Substitutions in a minibinder against a DUF6876 domain-containing protein

The target was a DUF6876 domain-containing protein.

Target sequence: MTLSKSDLSQFYGTTAYHPWSILFRNMFLTDGAKHVAEEGNAYWLMDAIASHQPDCLKHQMLREIQFWKLERKGNGAVLTCKKDSGHKPTVRQEIEFTDFPLDEIALYVAPIDDRRYVIMLPTEN

Starting binder sequence: NLRRRYEILSGVHSTAENLLRRYYKKDPEEAKRRIAEYILERLSLYLNEEEREALKRVIDEALEEYEDPSEFFYEAFKRVAEIFR

A model of the two together, with the target as the first chain:
């Protein structure tokens, strides 16, 4: 049960939008995002992204698409959300300690409809 | 350094802290409830039935014992860490 970069290249679209949390009921995962959560023991990462949504959704650009990245730093990581590649992060959270198996991962968040949002791999957009 | 349970706990702690900050001012009891629900939901994925029962008891006891959400947060994670030792 170890996540690898090659596993991610297999996801181009999704078969469903998967709920994962009774707490974050308006949030869903694609097949690829679900794979990351399961194989990387990273449901906490999906939770963290979901927990920031009230702040993110105040910004019009982030209601259209969000660019998330988790980057390993020492024993921990830094989680960021940007409006676009050229913008400063709207969200930045330091994670003190993690064994997330990849040096970094990019995830997008996009609306399903006016109330629901999905976390996906860039290749599934 | 391959104790997945401890690393998962750190990530869960980070998200629970976000919930604390989000709800603390608006509704302290809501803050406690959301943190409790989150801990139970997320950590149960990595626990057997006996450990899940222990987790539930620890969280329920802390909910009753600590009125302040920050104290609940601190004490809940302290006690949860004992389950994960």
């Amino acid at each position: 049960m170890t996540l690898s970069k090659s596993d991610l290249s297999q996801f181009y679209g999704t078969t469903a939008y998967h709920p994962w949390s009774i707490l974050f009921r308006n949030m869903f995962l694609t097949d690829g995002a679900k794979h990351v959560a399961e194989e990387g023991n990273a449901y906490w990462l999906m939770d963290a992204i979901a927990s920031h949504q009230p702040d993110c959704l105040k910004h019009q650009m982030l209601r259209e698409i969000q660019f998330w990245k988790l980057e390993r730093k020492g024993n921990g990581a830094v989680l960021t959300c940007k409006k676009d590649s050229g913008h400063k992060p709207t969200v930045r959270q330091e994670i003190e300690f993690t064994d997330f198996p990849l040096d970094e991962i990019a995830l997008y968040v996009a609306p399903i409809d006016d109330r629901r949002y999905v976390i996906m791999l860039p290749t599934e957009n | 350094n391959l104790r997945r349970r401890y690393e998962i706990l750190s990530g869960v702690h980070s998200t629970a802290e976000n919930l604390l900050r989000r709800y603390y001012k608006k509704d302290p009891e809501e803050a406690k409830r959301r943190i409790a629900e989150y801990i139970l939901e997320r950590l149960s994925l990595y626990l057997n039935e006996e450990e899940r029962e222990a987790l539930k008891r620890v969280i329920d006891e802390a909910l009753e014992e600590y009125e302040d959400p920050s104290e609940f947060f601190y004490e809940a994670f302290k006690r949860v860490a004992e389950i994960f030792r």

All structures and binding effects reported here, however plausible, were predicted rather than measured.

The first design, E37D/E41A/Y46A, was predicted to bind far less tightly than the starting binder, which remained the current lead. On binder helix 2, E41 had hydrogen-bonded to target S21 and the I22 backbone, while E37 and Y46 had made only marginal contacts. The variant had no reliable pose. Alanine cannot make the glutamate's hydrogen bonds, but no substitution could be blamed individually.

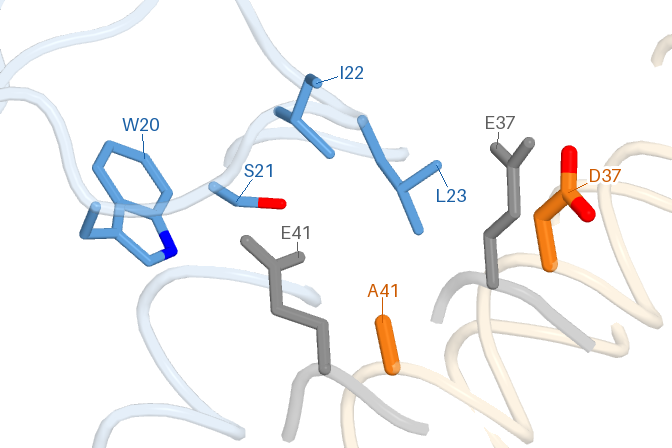
E41A and E37D near target S21, I22 and L23, with old side chains gray, new ones orange and target residues blue. In every panel, a dashed line is a polar contact in that particular model; a bond that most other predictions lack is treated as absent in the text.

For R22K, the computed verdict was much weaker binding. R22, on binder helix 1, had rested against target P54 and formed a salt bridge with D55. Lysine kept the charge with a shorter reach, yet the variant could not be placed with confidence.

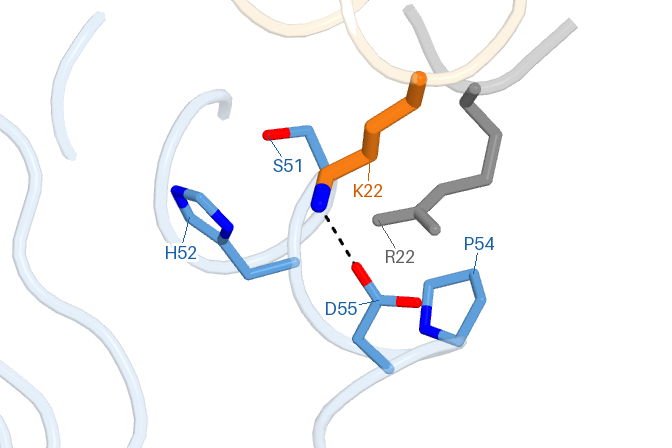
R22K near target S51, P54 and D55.

With Y6R, predicted binding improved greatly, and this design became the current lead. Y6, on helix 1, had made no stable contact, whereas arginine packed on target loop residue F97. Nearby, binder R3 gained a salt bridge with target D99, and binder E7 exchanged an unfavorable approach to that aspartate's charge for hydrogen bonds to T98 and the D99 backbone, although binder T15 lost some contacts. A long cationic side chain plausibly suited this aromatic and acidic patch.

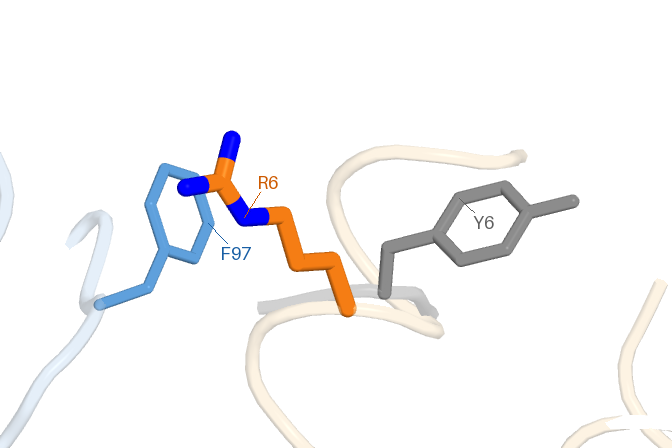
Y6R beside target F97.

L19R severely impaired modelled binding relative to the current lead. Binder L19, on helix 1, had only grazed target L23, and the variant had no dependable pose. A charge may have been poorly tolerated beside the hydrophobic L23 and F24.

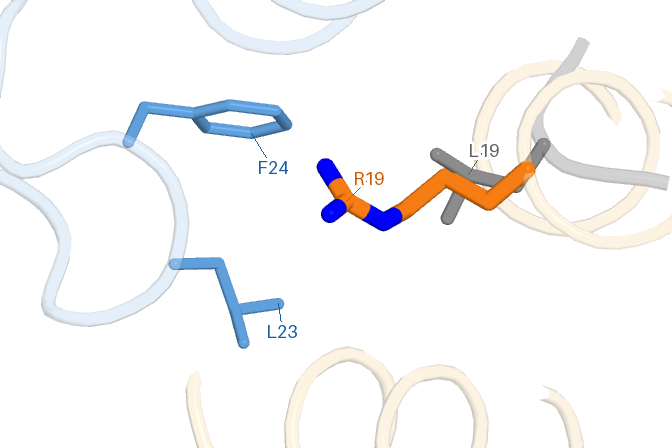
L19R near target L23 and F24.

The R3W/I8Y/R42E variant was expected to bind far more weakly than the current lead. Binder R3 had contacted target F97 and D99, I8 had brushed N41, and R42, on helix 2, had packed on Y43 and paired with D47. No reliable pose emerged. Both arginine salt bridges were forfeited and R42E risked repelling D47, but the individual effects were not separated.

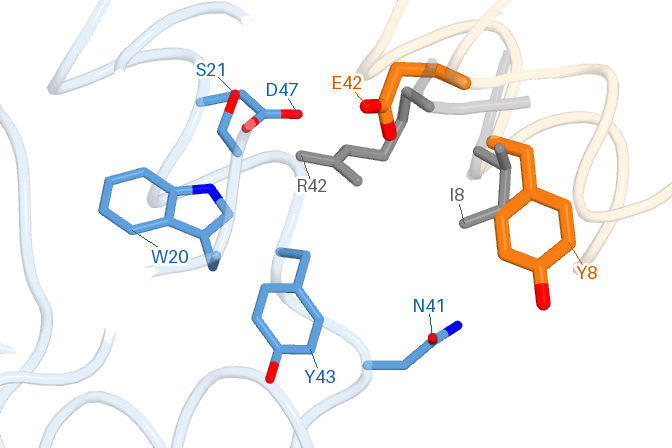
R42E and I8Y near target N41, Y43 and D47.

According to the model, R3Q weakened recognition of the target. Arginine, near the start of helix 1, had packed on target F97 and formed a salt bridge with D99, but neutral glutamine scarcely reached either. Binder E7 also lost its hydrogen bond to the D99 backbone, and contacts regained by T15 apparently did not compensate.

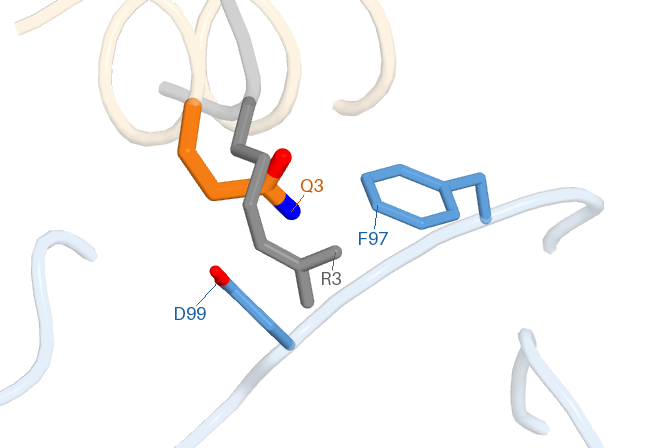
R3Q near target F97 and D99.

The R6E complex was predicted to be much less tight than that of the current lead. Glutamate made no lasting contact with target F97, and the neighboring gains from Y6R disappeared, leaving binder E7 again close to the like charge of target D99. Added negative charge probably suited this acidic loop poorly.

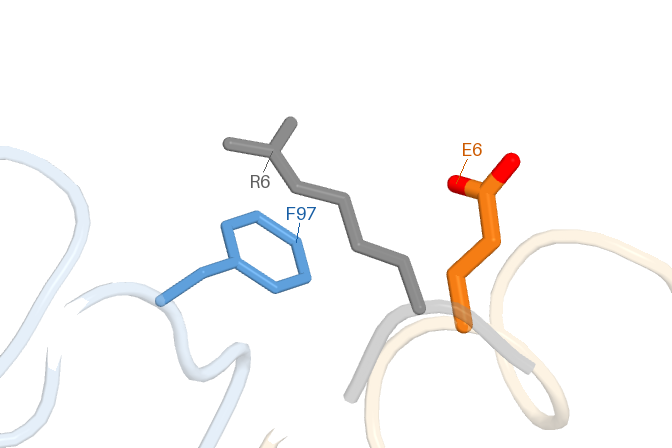
R6E beside target F97.

For N18I, the prediction was weakened binding. N18, on helix 1, had hydrogen-bonded to target S51, H52 and Q93, whereas isoleucine merely packed against S51 and H52. Binder S10 and S14 also lost their holds on target F97 and Q93. Despite new hydrogen bonds elsewhere, this polar site appeared to favor an amide over a hydrocarbon.

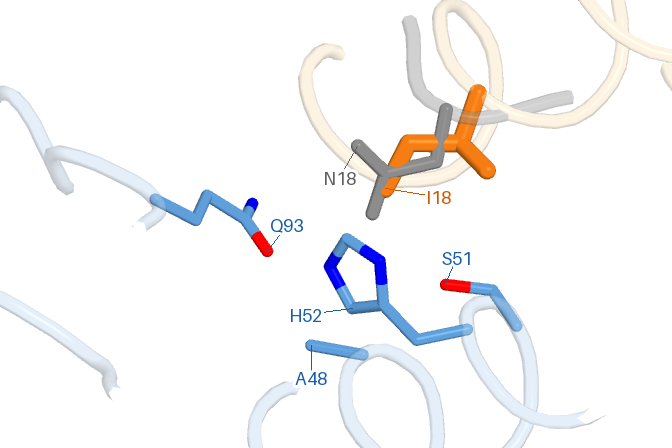
N18I among target S51, H52 and Q93.

With G11F, computed binding worsened sharply. G11, on helix 1, had lain in light contact with target W44, and the variant could not be docked convincingly. The absence of a side chain probably let the helix approach closely, leaving no room for a phenyl ring.

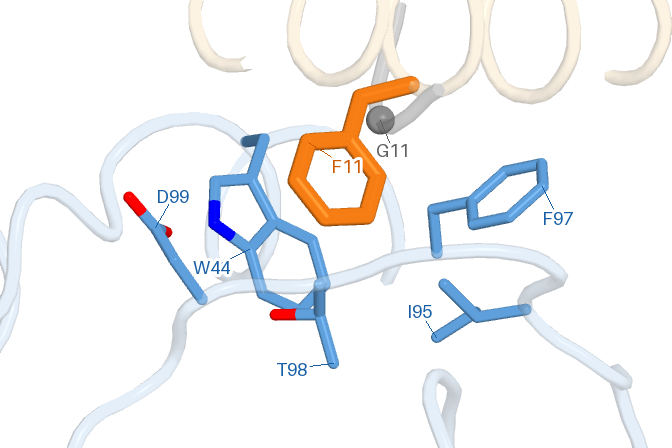
G11F near target W44, I95 and F97.

I8Y, on its own, impaired predicted binding. Tyrosine packed on target N41, which the helix 1 isoleucine had only skimmed, but adjacent binder E7 lost its hydrogen bonds to T98 and the backbone of D99 and F100. The larger ring may have gained its contact by shifting the helix against that loop.

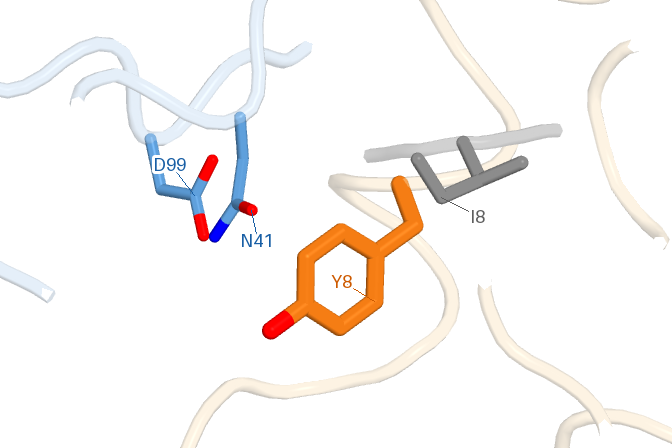
I8Y near target N41 and D99.

The T15K variant was expected to bind far more weakly than the current lead. T15, on helix 1, had packed on target D47 and hydrogen-bonded to the A48 backbone. The variant had no trustworthy pose. Although lysine could in principle pair with D47, it was probably too long for a site so close to the target helix.

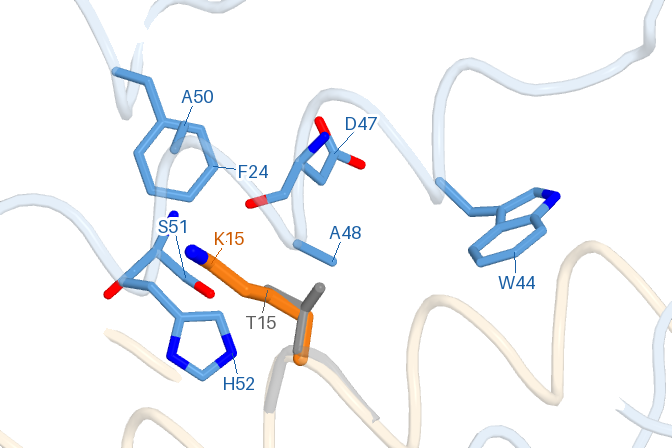
T15K, laid onto the earlier design's pose, near target W44, D47 and A48.

In the model, R6W/G11I/E41L greatly impaired recognition, and no pose was reliable. The design replaced the arginine on target F97, added bulk facing W44, and removed the side chain that hydrogen-bonded to S21 and I22. Any of these could have contributed.

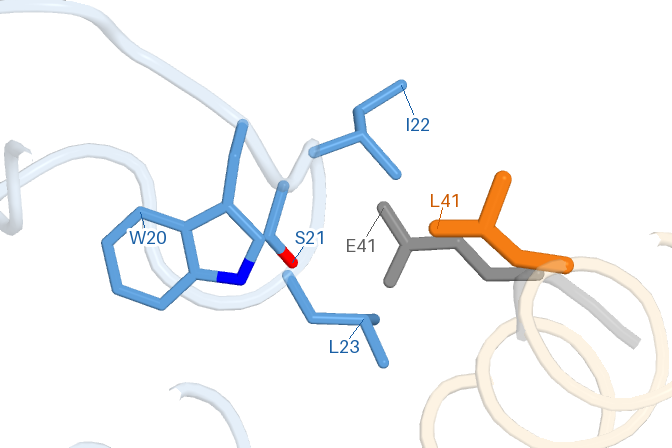
E41L near target S21, I22 and L23.

The R3H complex was predicted to be less tight than that of the current lead. Histidine lost the packing on target F97 and the salt bridge with D99, retaining only a faint contact with the latter. Like glutamine, it was shorter than arginine and largely uncharged, suggesting that reach, charge or both mattered.

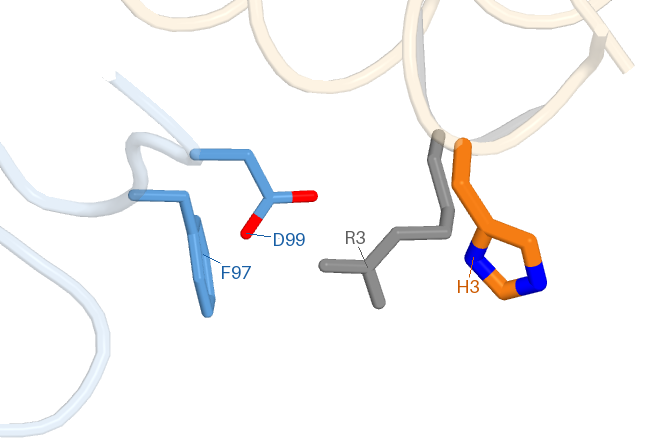
R3H near target F97 and D99.

For R6L, the computed verdict was much weaker binding. Leucine hardly contacted target F97, and no other contacts changed appreciably. Since tyrosine and glutamate had also fared poorly here, arginine's combination of length and positive charge seemed more useful than hydrophobicity alone.

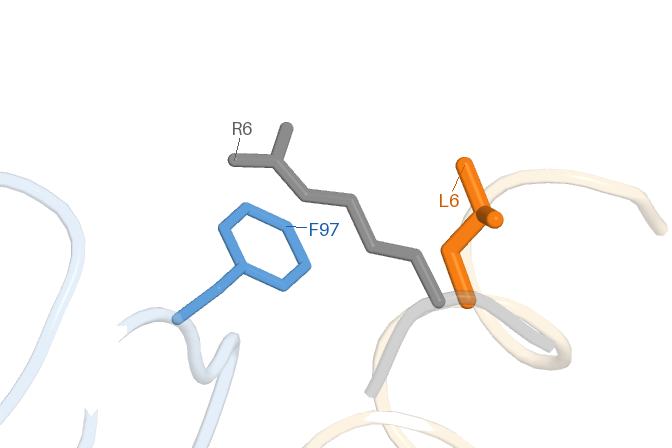
R6L beside target F97.

With E7A, predicted binding improved greatly, and the design became the current lead. Alanine kept the helix 1 packing on target F97, T98 and D99 while giving up glutamate's hydrogen bonds to that loop. Binder R4 took over the D99 salt bridge from R3, and T15 regained packing on target A48. Removing an acid beside D99 probably outweighed the lost hydrogen bonds, and alanine also favors helix formation.

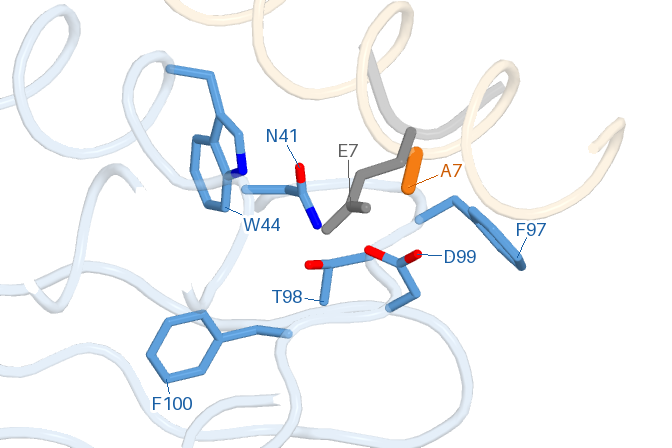
E7A near target F97, T98 and D99.

S14A/T15V/E37M improved modelled binding and was carried forward as the current lead. Binder A14 kept its backbone hydrogen bond to target Q93, which needed no serine hydroxyl. V15, similar in shape to threonine, still packed on D47 and A48 without the hydrogen bond. On helix 2, M37 extended the packing from target L23 to I22, and binder L19 regained contact with F24. Better hydrophobic contact was a plausible cause, but no single substitution could be credited.

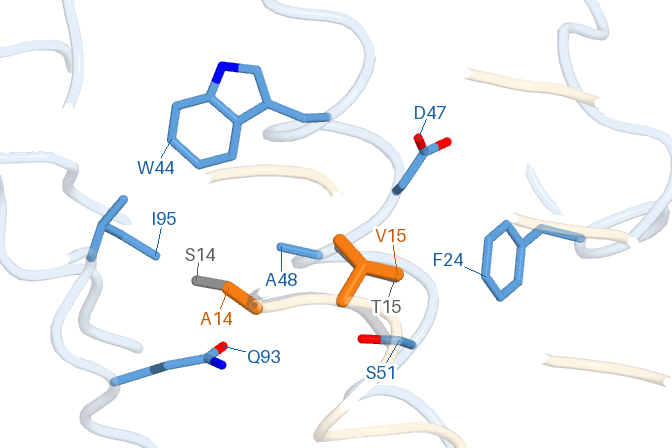
T15V and S14A near target D47, A48 and Q93.

R22K, tried on this newer background, was expected to bind about as tightly as the current lead, which was retained. Lysine kept the packing on target P54 but lost the D55 salt bridge and a hydrogen bond to the S51 backbone. The contacts did not explain the contrast with the earlier R22K result, though an interface strengthened elsewhere may have depended less on this arginine.

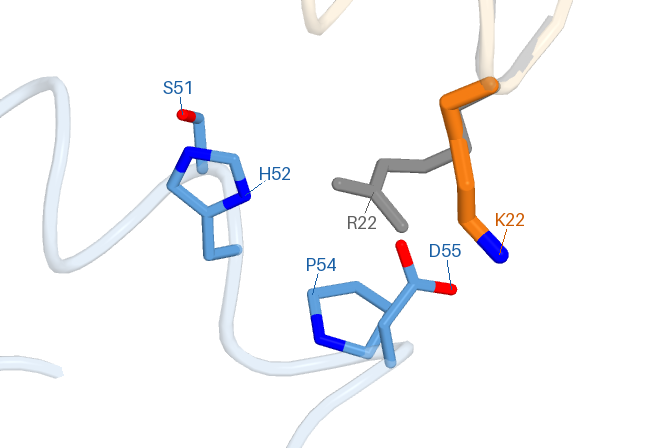
R22K near target S51, P54 and D55.

The best design overall carried Y6R/E7A/S14A/T15V/E37M and was predicted to bind far better than the starting binder, with a confidently modelled interface.

Final binder sequence: NLRRRRAILSGVHAVAENLLRRYYKKDPEEAKRRIAMYILERLSLYLNEEEREALKRVIDEALEEYEDPSEFFYEAFKRVAEIFR

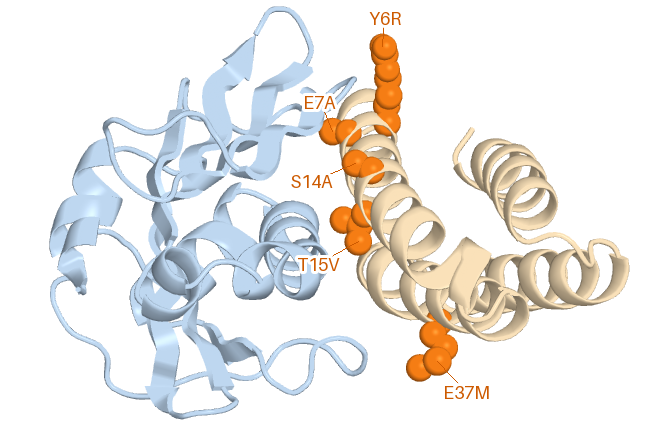
The final complex, with the target pale blue, the binder pale orange and side chains that differ from the start as orange spheres.

Overall, the predictions favored a binder whose first helix met the target's F97 to D99 loop with long cationic side chains and no adjacent acid. That meant arginine at binder positions 3 and 6 against F97, R4 paired with D99, and alanine at 7, with S10 hydrogen-bonding to the F97 backbone. Further along, they favored glycine at 11 facing target W44, a compact residue such as valine at 15 against D47 and A48, asparagine at 18 for S51, H52 and Q93, and leucine at 19 beside F24. R21 and R22 paired with target D55, although lysine was tolerated at 22 in the best design.

On helix 2, the favored design placed M37 on target I22 and L23, E41 at S21 and the I22 backbone, Y38 and R42 at D47, and L45 on Y43. None of these was varied alone, so their individual importance was less certain. The predictions argued against acidic residues at binder positions 6 and 7, shorter neutral replacements for R3 or R6, bulky side chains at 8, 11 or 15, a hydrophobic replacement for N18, and a positive charge at 19.